The target is a lipoprotein with a conserved Yx(FWY)xxD motif from Halapricum desulfuricans.

Target sequence: MEPTRRQFLGTAVLAAAVTGCSGRDRSNPTTDDVTVSVRSTDDHDDILVGPDEMTLYMFAPDEDAGGSTCYDACAATWPPLTVAESPSAADNVTATLSTITRDDGSTQVLAGEWPLYYYGGDDSPGDVDGQGIDDEWYVLQPDGSPLREPPTTDDGGGIGY

Starting minibinder sequence: SLKEEFRKIMKEFKKVLEKLGTKEKDIKAALKFLRKIYEKYKDSPEFGLKVNEYMHWVIMYKAKKKGVPEEELKEIDKAFKENEEELRREIQ

Structure prediction before any mutation:
Amino acid sequence: MEPTRRQFLGTAVLAAAVTGCSGRDRSNPTTDDVTVSVRSTDDHDDILVGPDEMTLYMFAPDEDAGGSTCYDACAATWPPLTVAESPSAADNVTATLSTITRDDGSTQVLAGEWPLYYYGGDDSPGDVDGQGIDDEWYVLQPDGSPLREPPTTDDGGGIGY
Amino acid sequence: SLKEEFRKIMKEFKKVLEKLGTKEKDIKAALKFLRKIYEKYKDSPEFGLKVNEYMHWVIMYKAKKKGVPEEELKEIDKAFKENEEELRREIQ
């Protein structure tokens, strides 16, 4: 093993310096009757949210994949929105909801063509910290279309402000 | 202390992301995510696992997009998986 390659990988193992922890996956709560609903934001019109009003996202690489491409550590950072059997929608959700079966047997909700996810970096309802990450993660509008207005290098520049 | 070790981890993570050509906005998002893990899990036995898991995903994804050779990707993946196994044993 080359020392320089180990030192590069060594930065990856710095996480070993943190204390250990126990991991337990939590199922989505289903305390209310609605799987997907709408929340209005000041910076975005209306966006899809899950049962605890946490923001939902799509992942652009899923578009042509025939399902989710986000597994393992990706799914730990972006947990899929899952249901036991069938999703339900609030009255103002115009997207068609459907499901896919993930490789682990869980049932993930889709809005339109997009498998739905939470973002682990969101702490509270109203957080949209996942918007535009990697130019691949975006919130969804009530009709299931992505809201692709991220702060990117292509944010329209030229005219002003 | 845990805080000092976490700050070292954040500095090294940033360096790795820079070497992988990560856009500044995405480096900022990744560091913000790590700080949220710290604040949420610093008193939890899950802390190390959550940090390792997040960094594993981000680094593998960015390395693949950068075109890092497959042999090196396997070495990086193995290092993170071995660290995960060690952290899980320490919890049990």

Every structure and binding effect described here is a computational prediction, not a measurement.

Would the binder mutations F33Y and P45L likely compromise its hold on the target? Unlikely; the hold probably stays about the same. On helix 2, the binder's Y33 lies against target T77, Y119, G120 and G121, just as phenylalanine does. Its loop residue L45 still touches target C21 but lacks proline's backbone hydrogen bond to it, and contacts with target L9, T11 and A15 disappear elsewhere. The starting design remains the running best.

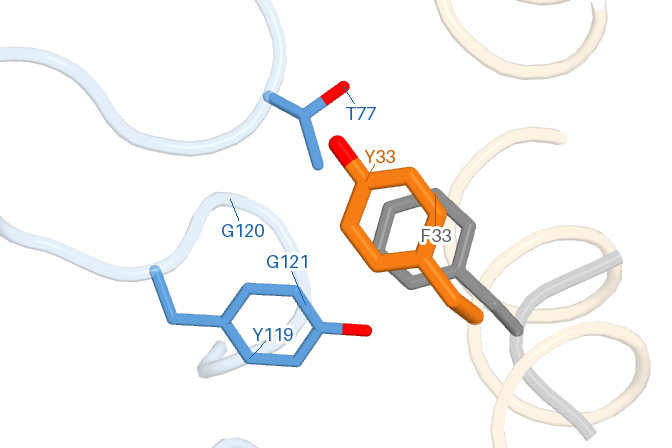
F33Y beside target T77, Y119, G120 and G121, with the old side chain gray, the new one orange and target residues blue. In every panel, a dashed line is a polar contact in that particular model; the discussion ignores those that don't recur across predictions.

Do K19M, P45L, E46F and K50D together help or hurt predicted binding? They help. The binder's D50, on helix 3, forms a salt bridge with target R24 where lysine has no lasting partner, and its M19 meets target T4. In the binder's loop, L45 hydrogen-bonds to the backbone of target G20 instead of C21, while F46 rests on target G20, C21 and S22 rather than S22 through R24. The new charge pair may contribute, but the pose shifts and no mutation is tested alone. All four enter the running best.

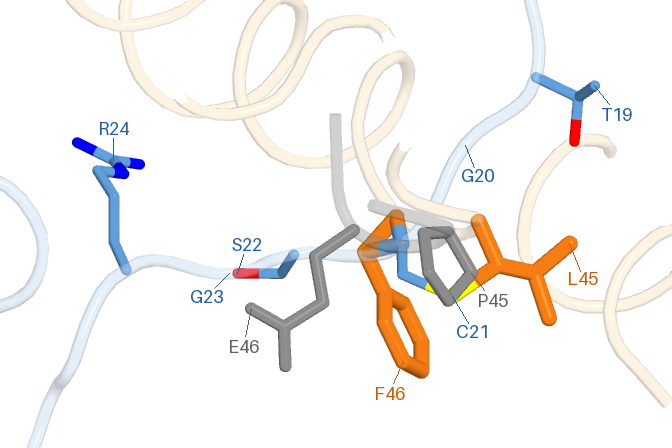
E46F and P45L along the target stretch from T19 to R24.

Is predicted binding diminished in the variant with K40E, F46Y, K62R and E75H? Yes, greatly diminished. The variant cannot be placed reliably, so its contacts are unknown. In the running best, binder K40 and K62 pair with target D123 and D134, respectively. Arginine preserves the charge at 62, whereas glutamate at 40 could turn attraction into repulsion, making it a plausible suspect. None of the four is kept.

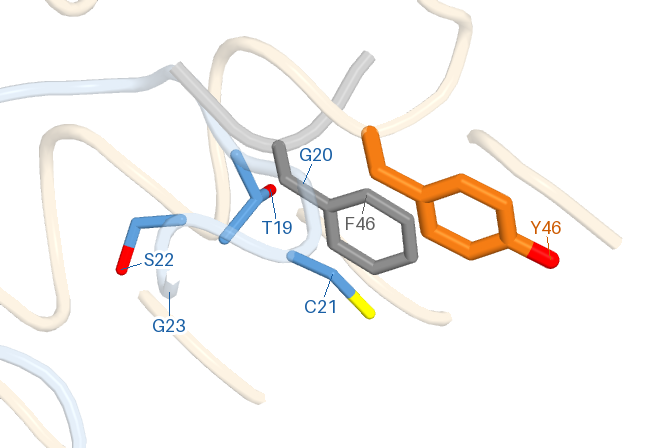
F46Y near target residues T19 through G23.

Are M19K, F33Y and Y61R expected to increase the binder's affinity for the target? Yes, an increase is expected. The binder's Y61 leans on target F59 and E136 and hydrogen-bonds to the latter; R61 replaces these contacts with a salt bridge to that glutamate. Binder Y33 keeps the same neighbors, and the restored K19 lets go of target T4. A positive charge should suit this acidic loop, though its effect cannot be separated from the other mutations or the accompanying shift in pose. This variant becomes the running best.

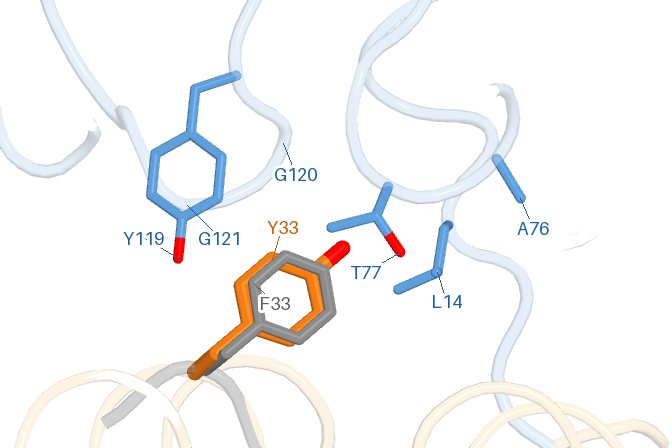
F33Y near target T77 and Y119 through G121, with the old binder laid onto the new pose.

Would K25L, L49V and I91F likely compromise the binder's hold? Yes, likely severely, and no dependable pose emerges. The binder's K25 hydrogen-bonds to the backbone of target G132 and forms a salt bridge with target D135, while a leucine side chain has neither a donor nor a charge. Binder L49 and I91 have no regular target partners, so the lysine seems the likeliest loss, although changes within the binder could also matter. The running best stands.

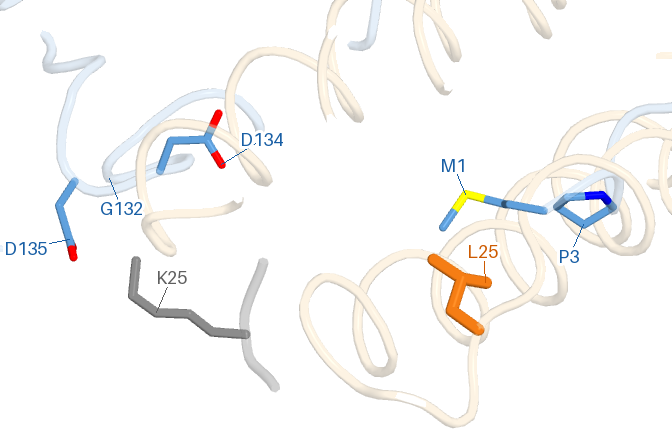
K25L near target G132, D134 and D135, with the variant laid onto the earlier design's pose.

Do L2F, E12K and K36Y help or hurt modelled binding? Neither. The binder's K36 pairs with target D123 and D129 and hydrogen-bonds to the backbone of G121; tyrosine instead touches target G120 and bonds to its backbone. As the pose shifts, binder F2 and F47 reach target V18, and binder K12 grazes target T11. These gains may offset the lost salt bridges. Nothing from this round is carried forward.

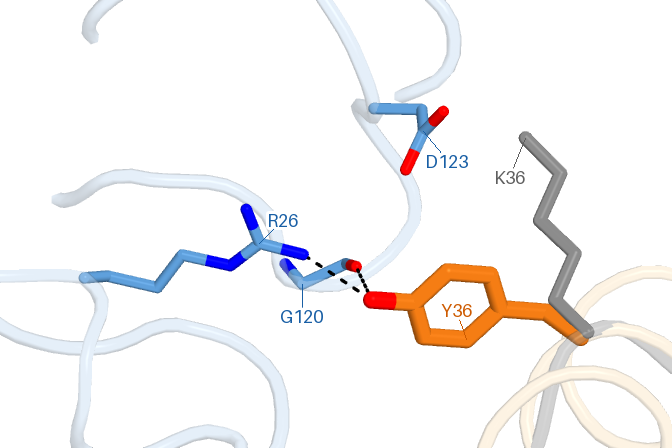
K36Y with target R26, G120 and D123, the old binder superimposed on the new pose.

Is computed binding diminished in the variant carrying K36D and F47Y? Yes, diminished. The binder's D36 gives up lysine's salt bridges and hydrogen bond and puts a negative charge beside target D123, while its Y47 only brushes target V13. Since tyrosine at 36 is tolerated in the previous round, repulsion or the lack of replacement contacts may matter more than losing lysine itself. Both mutations are dropped.

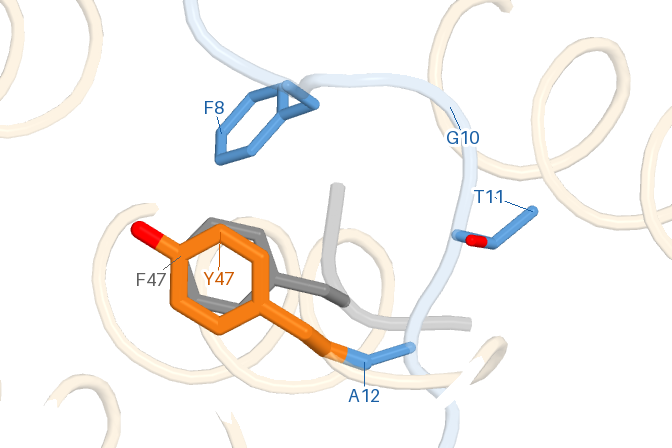
F47Y near target F8, G10, T11 and A12.

Are K40S, R61Y, E86R and I91L expected to increase affinity? No; a large decrease is expected. The binder loses the salt bridges from K40 to target D123 and from R61 to target E136, although Y61 recovers its earlier packing and hydrogen bond. Binder positions 86 and 91 have no lasting target contact before or after. Removing two positive charges from an acidic interface is a reasonable explanation, and the running best is unchanged.

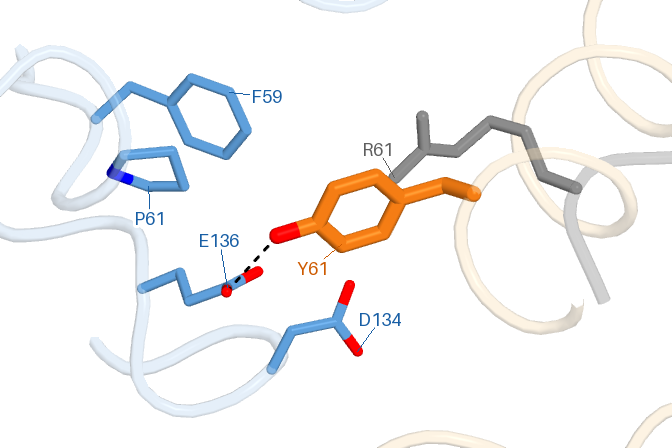
R61Y among target F59, P61, D134 and E136.

Would G48Y and F80D likely compromise the hold on the target? Yes, they likely weaken it. The binder's G48 just grazes target T11, and the variant adopts a different pose in which neither new side chain consistently meets the target. A bulky ring replacing glycine, or a charge replacing phenylalanine, might disturb the binder's own packing, but the contacts do not establish a cause. Neither mutation is kept.

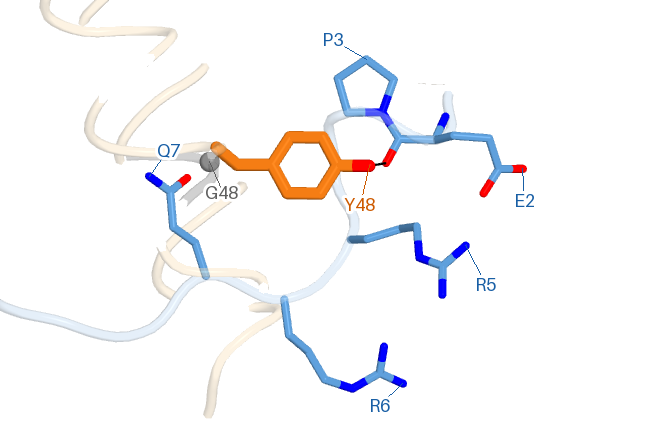
G48Y near target R5, R6 and Q7, with the old binder laid onto the new pose.

Do K65E and F80L help or hurt predicted binding? They help, for reasons the contacts do not explain. The binder's K65 forms a salt bridge with target E136, whereas E65 puts like charges close together. Binder position 80 has no stable target partner in either form. The pose shifts, and binder E53 leaves target A73. Both mutations join the running best, though this is no evidence that repulsion itself is useful.

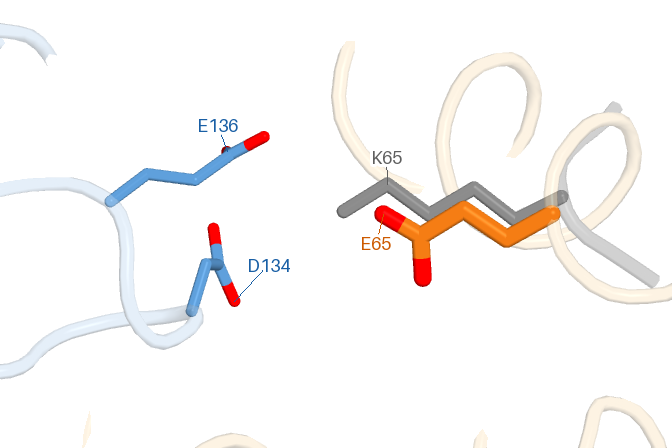
K65E beside target D134 and E136.

Is modelled binding diminished in the variant with Y33F and K40L? Yes, sharply, and its placement on the target becomes uncertain. The binder's Y33 covers target T77 and Y119 through G121, but phenylalanine does the same in earlier designs, and the opening round suggests little difference between them. That casts suspicion on K40L. Binder K40 has no persistent contact in this running best, so a longer-range attraction to the acidic surface is only a guess. The pair is discarded.

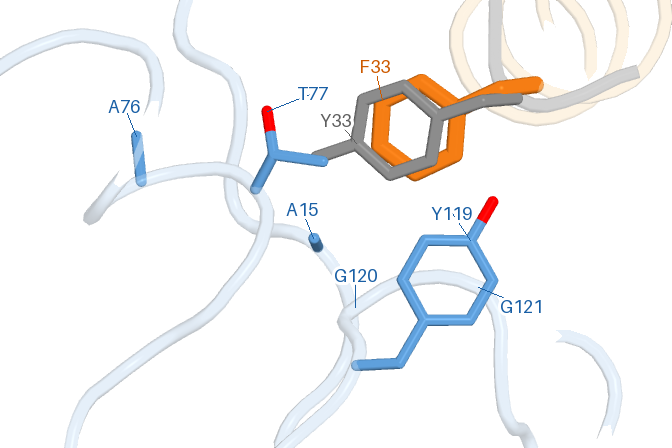
Y33F against target A76, T77 and Y119 through G121.

Are L45Y and D50T expected to increase affinity for the target? No; a steep decrease is expected. The binder's L45 here makes a backbone hydrogen bond with target A12, which Y45 trades for contact with target T19. Binder D50 only skims target V13, and threonine finds no steady partner. The pose shifts, bringing binder I59 and L80 onto target F8. These exchanges do not readily account for so large a drop. The running best stays.

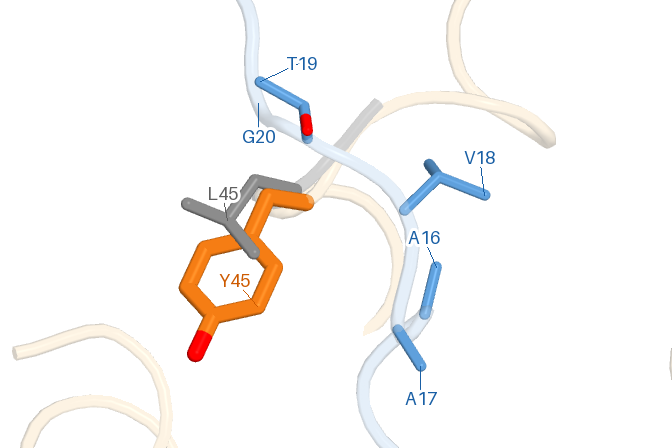
L45Y along target A16 through G20, the old binder superimposed on the new pose.

Would I37F, L80F and I91L likely compromise the binder's hold? Unlikely; the hold would probably tighten. None of these positions steadily touches the target before or after, so the effect appears indirect, perhaps through how the helices fit together. In the shifted pose, binder K36 gains a salt bridge with target D129 and rests against D123 rather than G121, while binder E53 returns to target A73. All three mutations pass into the running best.

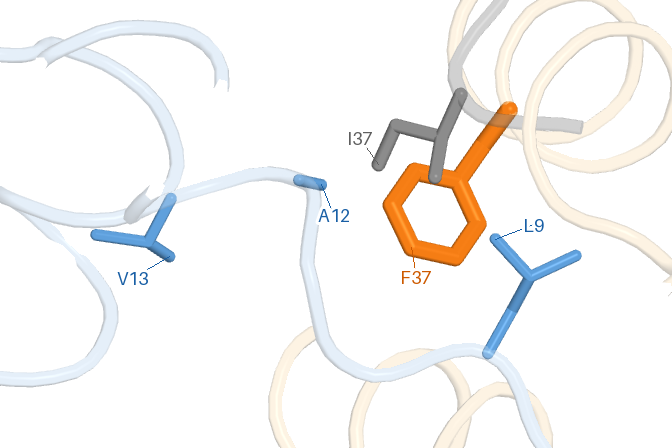
I37F with target L9, A12 and V13.

Do S44D, F46E, F47L and E53K help or hurt computed binding? They hurt badly, leaving no trustworthy pose. Of these binder residues, only E53 has a regular partner in the running best, target A73. Disturbing that contact or adding two acids against an acidic target could be responsible, but this round cannot distinguish the possibilities. All four are set aside.

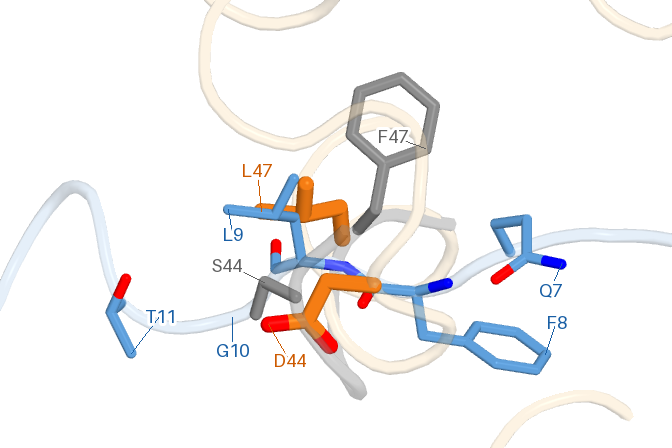
S44D and F47L near target Q7 through T11, with the variant laid onto the earlier design's pose.

Is predicted binding diminished in the variant with F37D, L45W, F47V and K62E? Yes, greatly, and no reliable complex is found. K62E reverses the charge of a binder residue paired with target D134. The other three positions lack lasting target contacts, although F37D could unsettle the binder by putting a charge in place of a hydrophobic ring. None is carried forward.

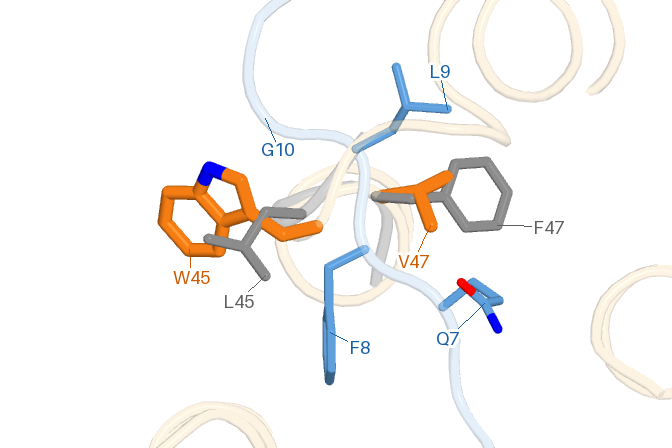
L45W and F47V near target Q7 through G10, with the variant laid onto the earlier design's pose.

The best design overall comes from the round with I37F, L80F and I91L. It is predicted to bind far better than the start, with a confidently modelled interface, and its net mutations are F33Y, I37F, P45L, E46F, K50D, Y61R, K65E and I91L.

Final sequence: SLKEEFRKIMKEFKKVLEKLGTKEKDIKAALKYLRKFYEKYKDSLFFGLDVNEYMHWVIMRKAKEKGVPEEELKEIDKAFKENEEELRRELQ

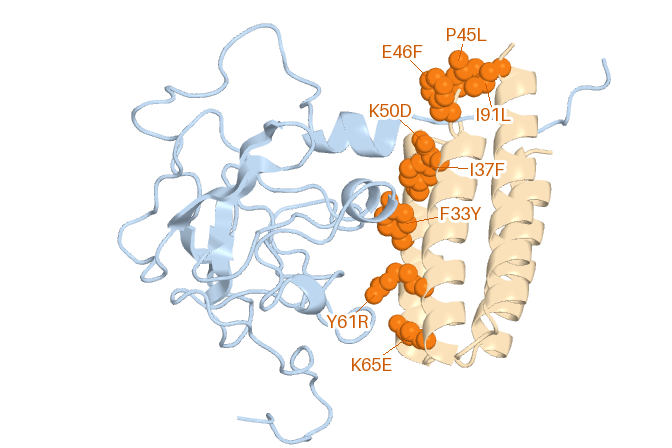
The whole final complex, with the target pale blue, the binder pale orange and side chains that differ from the start as orange spheres.

The predictions favor a binder whose helices 2 and 3 present positive charges to the target's acidic loops. Binder K25 and the nearby loop residue K23 pair with target D135, binder K32, K36 and K40 cover target D123 and D129, and binder R61 and K62 engage the patch formed by target D134 and E136.

Alongside those charges, the models favor an aromatic ring at binder position 33, over target T77 and Y119 through G121. Binder W57 lies on target A73, C74, T77 and W78, binder Y54 on target T77, and the binder's small A29 on target I133. These three are never mutated, so their importance is inferred from contacts alone. Contacts with the target's N-terminal stretch come and go, making it a doubtful anchor.

The predictions generally disfavor acids at binder positions 36, 40 and 62, removal of the lysines at 25 and 40, and aspartate in place of the hydrophobic residues at 37 and 80, although each lesson rests on mutations made in groups. Position 65 tolerates an acid, but the broad preference is for aromatic packing surrounded by lysine and arginine.